The surface covered by this binder is a largely greasy patch on an HPr family phosphocarrier protein from uncultured Blautia sp., built from two helical stretches, one strand and the loops beside them. Proteins of this family pass phosphate along during bacterial sugar uptake. Every structure and every outcome below was computed by structure prediction, not measured; they are best read as reasonable guesses.

Target: MISKHIKFNSVEEITEFVNMMSRQGYNADLSRGSFIVDAKSILGVIALGLGQIIRMDIYLDKQATAYDVEQTFTKYYA

Starting binder: SKKEIKLLKKYAKEAFESIEESIEDMAEEDPEEIRRRIQELRLAEEKLKEAVKENPDDKELVKLLKRARKLLKKLIALQ

Predicted complex (target, then binder):
């Protein structure tokens, strides 16, 4: 499991993130406070909101490495 | 923001429609999808409550909030 903090500064970033996450074979959870949502759910991620520090927990599959996650999602790191 | 509310409305409508169309299949074939949708609806409900509070004259937000609550009750009953 890889954990990172992320933040979305626009609705365009949210849609871009969900699209990219949905193309991955691995799964991830986004959480803020007591809320936890599937990172592949566009409604869930929108509901977490803009400008908030969000925890991303990625559950790697056998095909992906920590390096792959870093290359894909570093633009969202908070 | 106005963009955030617009996006919330768009994707809430799409998600709620998708849930309504698939609810019978979820009940019989995919109980884990029921759990995932309940989590999504709980967060959507909280966000819609905040949006209604900040935009009390927005009838569409009020309708979406009521719709979310109805779907939550239906999905919880299927567990």
């Amino acid at each position: 499991m890889i954990s990172k903090h992320i933040k979305f500064n626009s609705v365009e970033e949210i849609t871009e993130f969900v699209n990219m996450m949905s193309r991955q074979g691995y799964n991830a959870d986004l959480s803020r406070g007591s809320f936890i949502v599937d990172a592949k759910s566009i409604l869930g991620v929108i509901a977490l909101g803009l400008g908030q520090i969000i925890r991303m927990d990625i559950y790697l599959d056998k095909q992906a490495t920590a390096y792959d996650v870093e290359q894909t999602f570093t633009k969202y790191y908070a | 923001s106005k963009k955030e509310i617009k996006l919330l409305k768009k994707y809430a409508k799409e998600a709620f429609e998708s849930i309504e169309e698939s609810i019978e299949d979820m009940a019989e074939e995919d109980p884990e999808e029921i759990r995932r949708r309940i989590q999504e609806l709980r967060l959507a409900e909280e966000k819609l409550k905040e949006a209604v509070k900040e935009n009390p004259d927005d009838k569409e937000l009020v309708k979406l909030l009521k719709r979310a609550r109805k779907l939550l009750k239906k999905l919880i009953a299927l567990q």

On the target, Val11, Glu12 and Thr15 lie in one helical stretch and Ile42, Leu43, Gly44, Ile46 and Ala47 in another. Phe35, Ile36 and Val37 form the strand, while Ser34, Ser41, Gly49 and Leu50 sit in loops. Two binder helices cover this patch. In helix 1, Leu7 meets target Val11, Leu8 meets target Ile46, and Tyr11 rests on target Ile42 and Ile46. Helix 2 places Leu43 among target Phe35, Val37, Gly44, Ala47 and Leu48. Polar contacts frame the patch: binder Lys3 forms a salt bridge with target Glu12, and binder Glu40 hydrogen-bonds to target Ser41.

The starting binder was the first incumbent. Each variant was compared with the incumbent of its moment and replaced it only if it scored better.

## Variant 1: E46R

This substitution reversed the charge at binder position 46, in helix 2, where Glu46 lay against target Phe35. The variant was expected to be a weaker binder, and the incumbent stayed. Arg46 still touched Phe35, but binder Leu43 lost its contact with target Val37. The charge reversal may have suited this spot poorly.

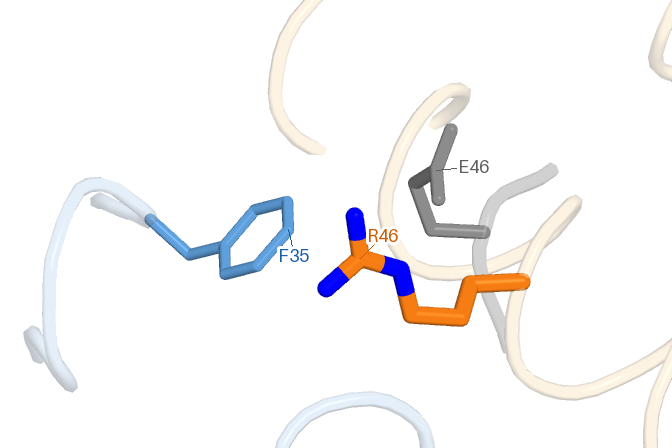
E46R beside target Phe35, with the old side chain in gray, the new one in orange and the target residue in blue. These views use one predicted model apiece and draw its polar contacts as dashes; some don't hold up in repeat predictions, and the text doesn't count them.

## Variant 2: L7T, L43V

Two leucines were trimmed together: Leu7 of helix 1, which touched target Val11, and Leu43 of helix 2, which touched target Phe35, Val37, Gly44, Ala47 and Leu48. Computed binding went down sharply, and the incumbent was kept. The model no longer placed the binder reliably. Both substitutions removed hydrophobic bulk, a likely cause, though their shares cannot be separated.

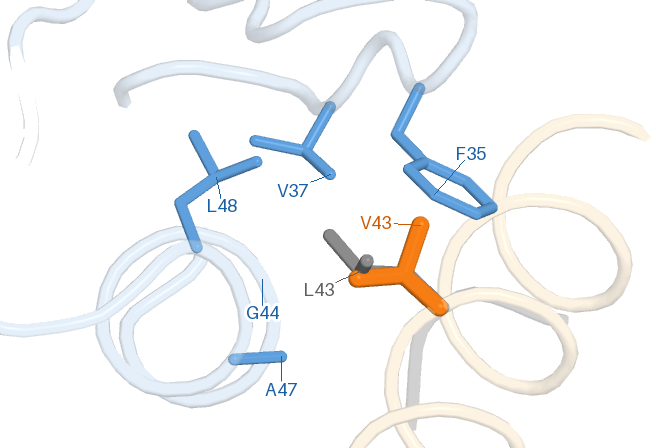
L43V, with target Phe35, Val37, Gly44, Ala47 and Leu48.

## Variant 3: E4K, E40F

Glu4 of helix 1 rested on target Leu50; Glu40 of helix 2 hydrogen-bonded to target Ser41 and touched target Leu43. This variant was far inferior by the score and was set aside, with no dependable placement at the interface. Phenylalanine cannot replace glutamate's side-chain hydrogen bond, which may have contributed, but E4K changed at the same time.

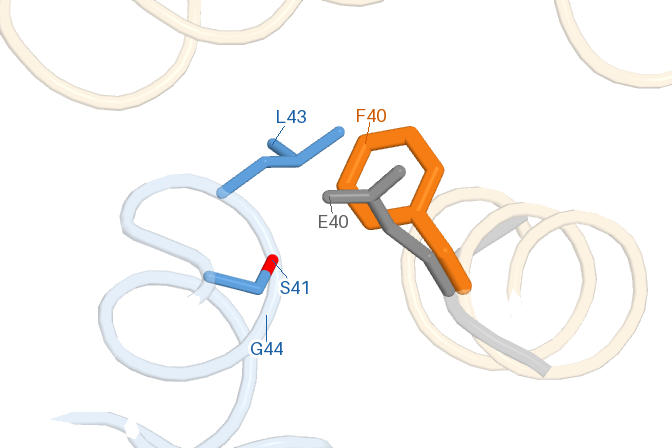
E40F laid onto the earlier design's pose, with target Ser41, Leu43 and Gly44.

## Variant 4: L43E

Here binder Leu43 changed alone, exchanging a hydrophobic side chain for a charged one amid target Phe35, Val37, Gly44, Ala47 and Leu48. Predicted binding was greatly reduced, so the incumbent remained. No trustworthy set of new contacts emerged. A negative charge probably sat badly among so many nonpolar neighbors.

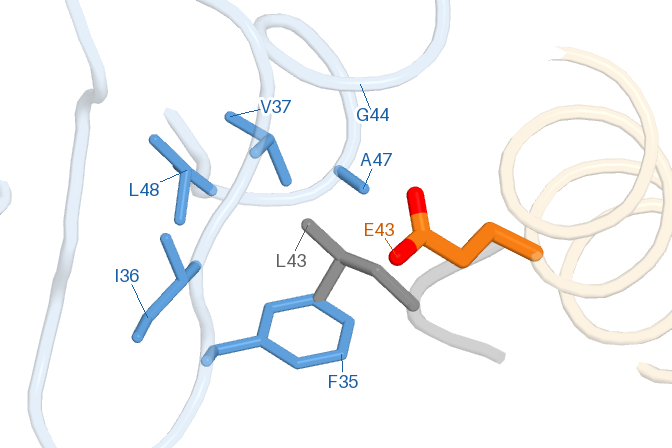
L43E, with target Phe35, Ile36, Val37, Gly44, Ala47 and Leu48.

## Variant 5: L8F, F16M

Both substitutions fell in helix 1. Leu8 lay against target Ile46, whereas Phe16 only grazed target Leu43. The pair was expected to be a much weaker binder, and it was not carried forward. Its docking could not be predicted with confidence. The larger ring at position 8 may have fitted poorly, but F16M was never tested apart from it.

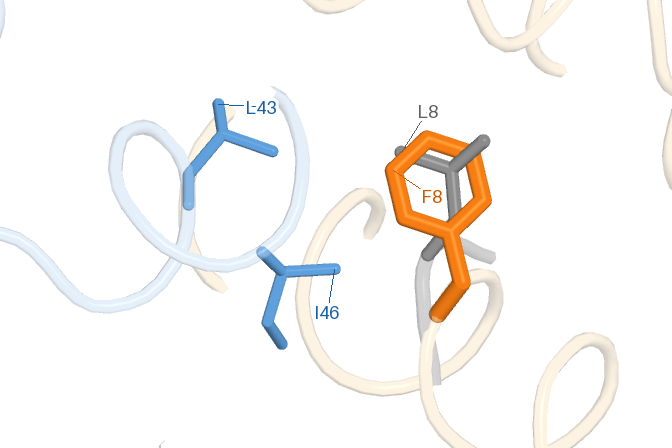
L8F, with target Leu43 and Ile46.

## Variant 6: L43R

Binder Leu43 was substituted again, now with a long, positively charged residue facing the same target group: Phe35, Val37, Gly44, Ala47 and Leu48. By the score the variant was far inferior, leaving the incumbent in place. Once more the model settled on no convincing pose. Like glutamate before it, arginine brought charge to a mostly hydrophobic site, the likeliest difficulty.

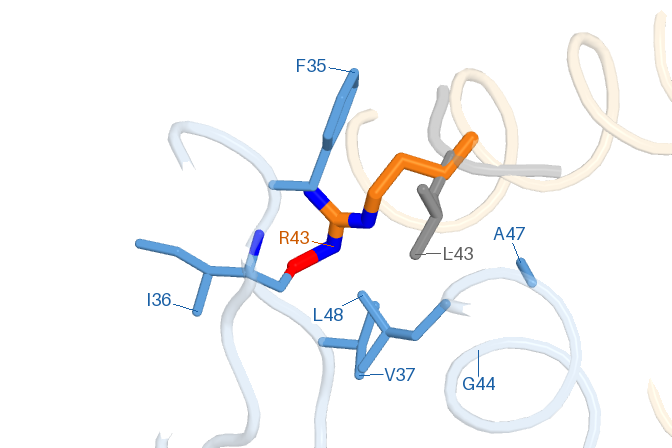
L43R, with target Phe35, Ile36, Val37, Gly44, Ala47 and Leu48.

## Variant 7: E46K

Position 46 of helix 2 received a lysine in place of the glutamate that touched target Phe35. Computed binding went down, plainly but not drastically, and the incumbent held. Lys46 kept the Phe35 contact but came near target Arg32, and binder Lys3 lost its touch on target Val11. Repulsion between the two positive charges is a plausible reason.

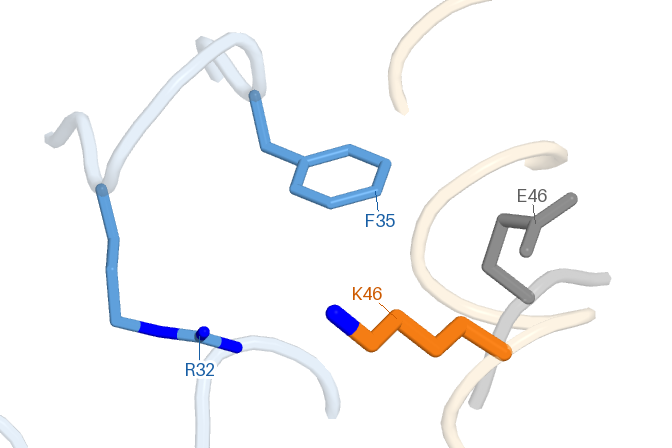
E46K, with target Arg32 and Phe35.

## Variant 8: E40A, K47L

In helix 2, Glu40 held its hydrogen bond to target Ser41 and touched target Leu43, while Lys47 lay against target Ala47. With both replaced by nonpolar residues, predicted binding was greatly reduced, and the variant was dropped. The binder had no well-defined position. Losing the Ser41 hydrogen bond may have mattered, but the effect of K47L is mixed in.

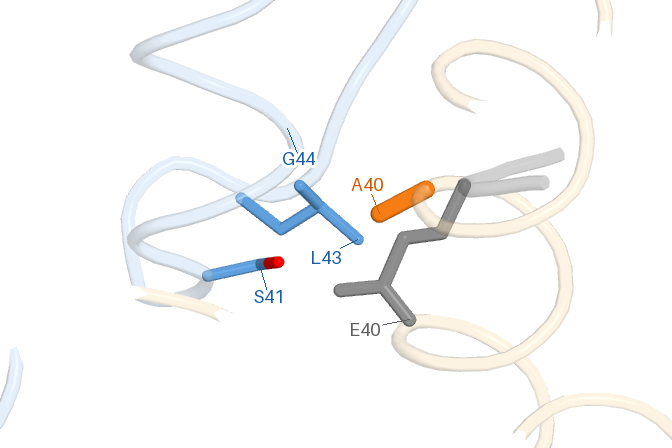
E40A, with target Ser41, Leu43 and Gly44.

## Variant 9: Q39Y

Gln39 of helix 2 had only a marginal contact with target Ile36, and this substitution put a large aromatic ring there. The variant was expected to be a much weaker binder, so the incumbent was unchanged. Its predicted placement was unreliable. The added bulk may have been hard to accommodate.

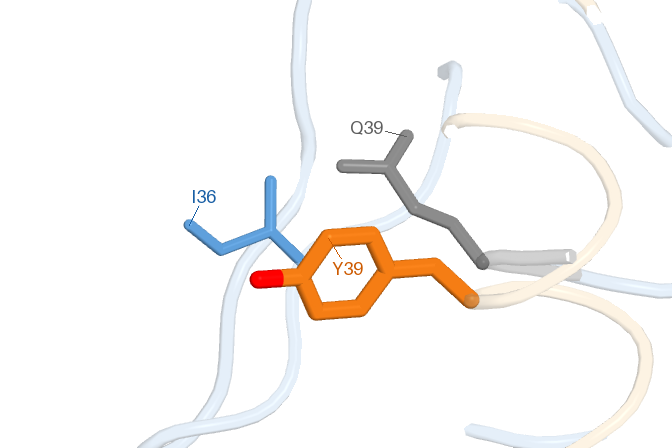
Q39Y, with target Ile36.

## Variant 10: K47E

Lys47 of helix 2, in contact with target Ala47, had its charge reversed. Computed binding fell steeply, and the incumbent was retained. The model found no pose worth trusting. Because only this residue changed, the result suggests that a negative charge was unwelcome here, though the known contact with alanine does not show why.

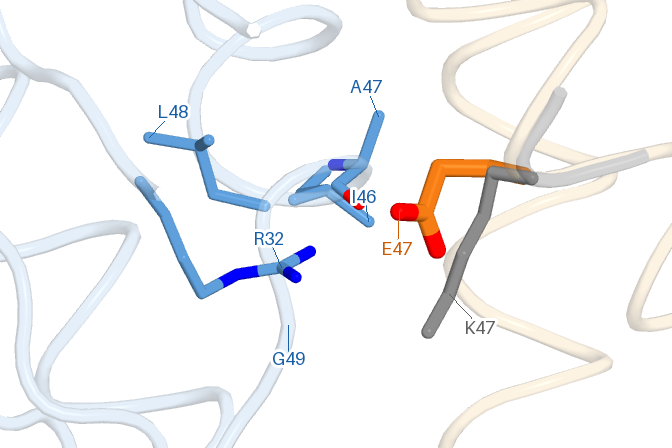
K47E laid onto the earlier design's pose, with target Arg32, Ile46, Ala47, Leu48 and Gly49.

## Variant 11: Q39M, A44V

Two residues of helix 2 changed: Gln39, which grazed target Ile36, and Ala44, which touched target Leu43. The variant was superior by the score and became the new incumbent. Met39 now rested firmly on Ile36, and Val44 kept the Leu43 contact. Some neighboring contacts vanished: binder Ala15 and Glu40 with target Leu43, and binder Leu43 with target Val37. Greater hydrophobic surface probably helped, but the pair cannot be divided.

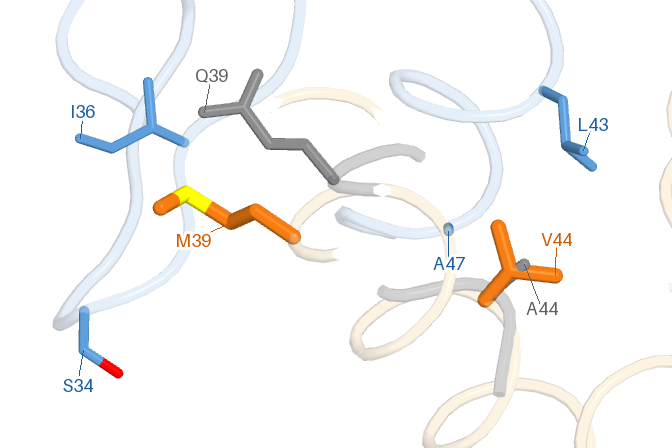
Q39M and A44V, with target Ser34, Ile36, Leu43 and Ala47.

## Variant 12: Y11W

In the new incumbent, Tyr11 of helix 1 touched target Ile42, Leu43 and Ile46. Tryptophan kept the aromatic character but enlarged it. Predicted binding was greatly reduced, and the incumbent stood. No confident arrangement was found. The bigger ring system may simply have been too large for the space.

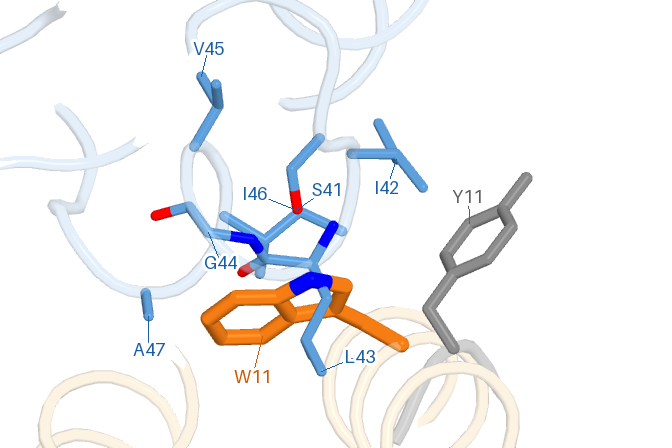
Y11W laid onto the earlier design's pose, with target Ser41 to Ala47.

## Variant 13: L43M

Binder Leu43, now touching target Phe35, Ala47 and Leu48, gave way to another hydrophobic residue, longer and unbranched. This variant was expected to be a much weaker binder and did not displace the incumbent. The predicted pose was again unreliable. Hydrophobic character alone was evidently not enough; the different shape may have been at fault.

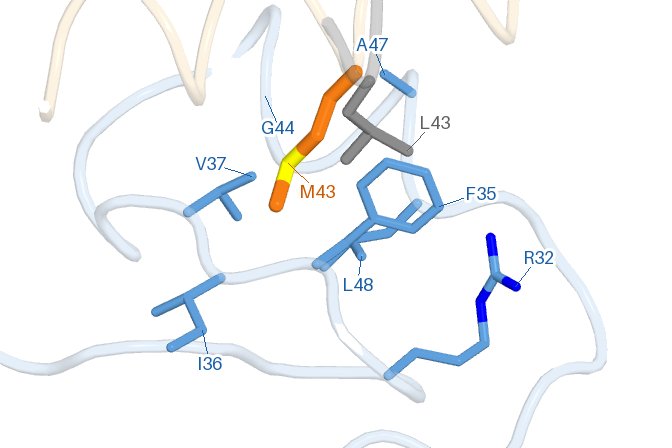
L43M laid onto the earlier design's pose, with target Arg32, Phe35, Ile36, Val37, Gly44, Ala47 and Leu48.

## Variant 14: L7M, L8A

Adjacent leucines in helix 1 were substituted: Leu7, against target Val11, and Leu8, against target Ile46. Computed binding dropped heavily, and the incumbent continued. No secure interface was predicted. Alanine offers much less hydrophobic surface than leucine, a probable factor, although L7M may have contributed.

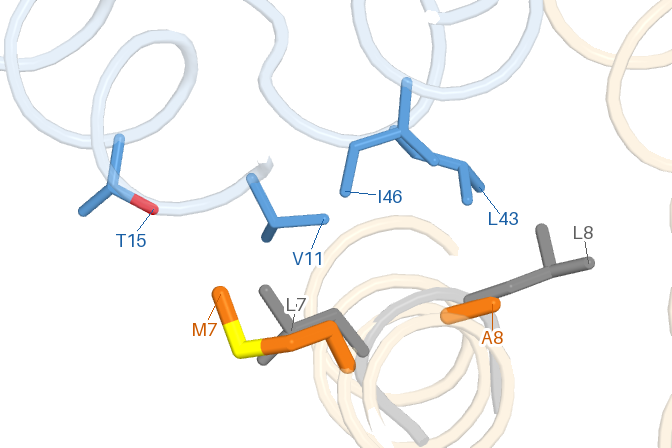
L7M and L8A, with target Val11, Thr15, Leu43 and Ile46.

## Variant 15: Y11Q, V44L

Tyr11 of helix 1 touched target Ile42, Leu43 and Ile46; Val44 of helix 2 touched target Leu43. The double variant was far inferior by the score, so nothing was carried forward. The model could not place it credibly. Glutamine supplies no aromatic ring for the nonpolar cluster, which may explain part of the loss, but V44L confounds the reading.

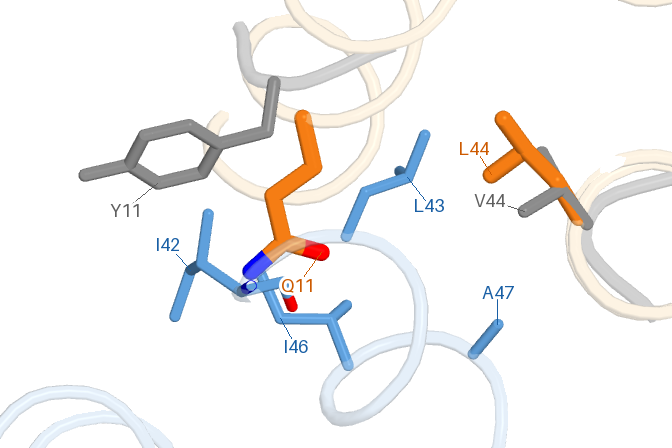
Y11Q and V44L laid onto the earlier design's pose, with target Ile42, Leu43, Ile46 and Ala47.

## Variant 16: K47R

Lys47 of helix 2, still against target Ala47, was replaced by another positively charged residue. Predicted binding was improved, and this variant became the incumbent. Arg47 preserved the Ala47 contact. Elsewhere, binder Lys3 gained packing against target Glu12, while binder Glu4 lost its touch on target Val11. These modest shifts do not clearly explain the gain.

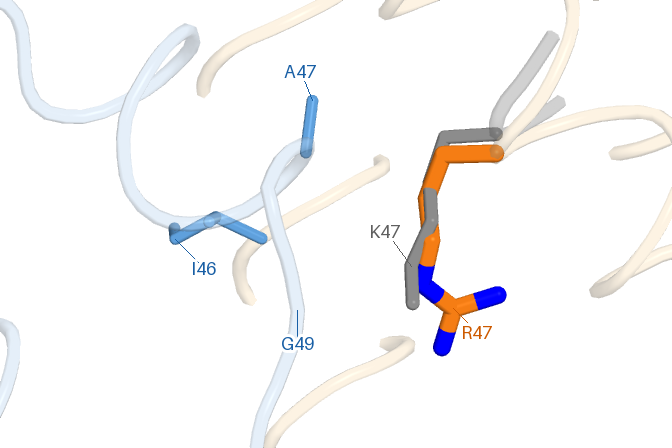
K47R, with target Ile46, Ala47 and Gly49.

## Variant 17: L8V, V44R

Leu8 of helix 1 lay against target Ile46, and Val44 of helix 2 against target Leu43. With both substituted, the variant was expected to be a much weaker binder; the incumbent was kept. The binder shifted to a different pose, in which Val8 hardly met target Ala78 and Arg44 hydrogen-bonded to that residue's backbone. Reduced hydrophobic contact at the original site may have favored the move.

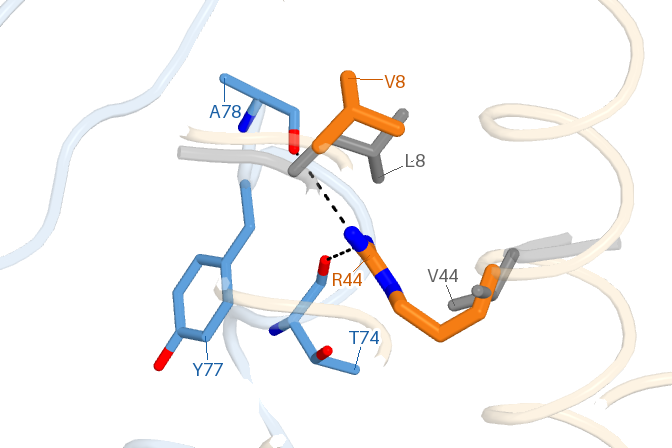
L8V and V44R in the new pose, with the old binder laid onto it and target Thr74, Tyr77 and Ala78.

## Variant 18: L43A

Binder Leu43 touched target Phe35, Ala47 and Leu48 before this substitution cut its side chain to a single methyl group. Computed binding went up by a large margin, and the variant took over as incumbent. Ala43 kept only the Phe35 contact. Yet binder Arg42 gained hydrogen bonds to the side chain and backbone of target Ser34, and binder Glu4 touched target Val11 again. Lys3 lost its packing on target Glu12, and Met39 its contact with target Phe35. The smaller residue may have made room for a better overall fit.

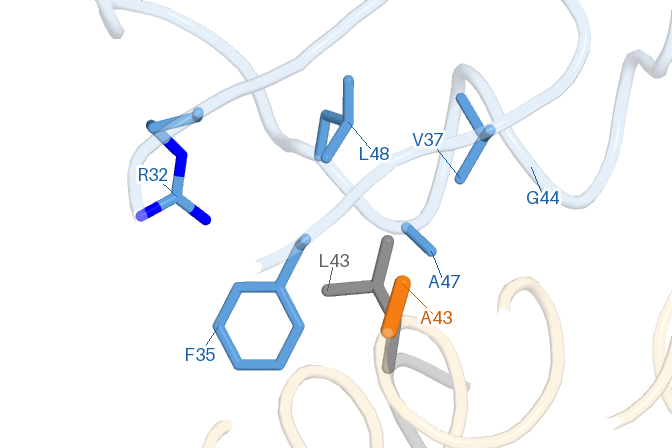
L43A, with target Arg32, Phe35, Val37, Gly44, Ala47 and Leu48.

## Variant 19: K3E

Lys3 of helix 1 touched target Val11 and formed the salt bridge with target Glu12; this substitution reversed its charge. Predicted binding was essentially unchanged, and the incumbent was retained. Glu3 only skimmed Val11, and the salt bridge was gone. In the model, then, that ionic contact seems to have carried little weight.

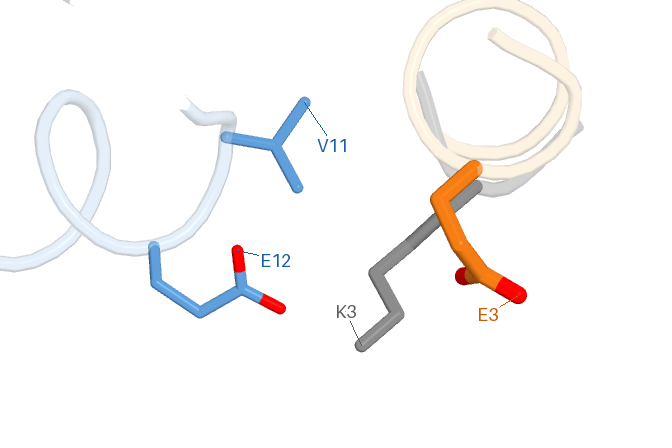
K3E, with target Val11 and Glu12.

## What this target wants from a binder

The best design overall was the L43A variant, which also carried Q39M, A44V and K47R. It was predicted to bind far better than the starting binder.

Final binder: SKKEIKLLKKYAKEAFESIEESIEDMAEEDPEEIRRRIMELRAVEERLKEAVKENPDDKELVKLLKRARKLLKKLIALQ

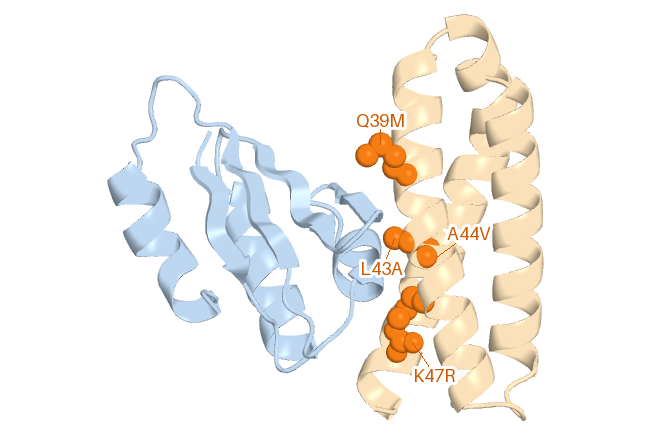
The whole final complex, with the target in pale blue, the binder in pale orange and the side chains that differ from the start as orange spheres.

The predictions favor a hydrophobic face on helix 1: leucine at positions 7 and 8, against target Val11 and Ile46, and tyrosine at 11, over target Ile42, Leu43 and Ile46. Tryptophan at 11 failed by itself; the losses at 7 and 8 always came with a second substitution, so those lessons are less certain.

On helix 2, methionine at 39 and valine at 44 were favored as a pair, reaching target Ile36 and Leu43, while tyrosine at 39 was not. Position 43 favored small alanine beside target Phe35; glutamate, arginine and methionine each failed there alone, and valine failed alongside L7T. Arg42 is worth keeping for its predicted hydrogen bonds to target Ser34.

Charge matters at the edges. Glutamate at 46 was preferred to lysine or arginine, with target Arg32 nearby. Position 47 favored arginine over lysine, and glutamate should be avoided. Glutamate at 40 is a sensible choice for its hydrogen bond to target Ser41, although its replacements were tested only in pairs. Position 3 appears tolerant of either charge.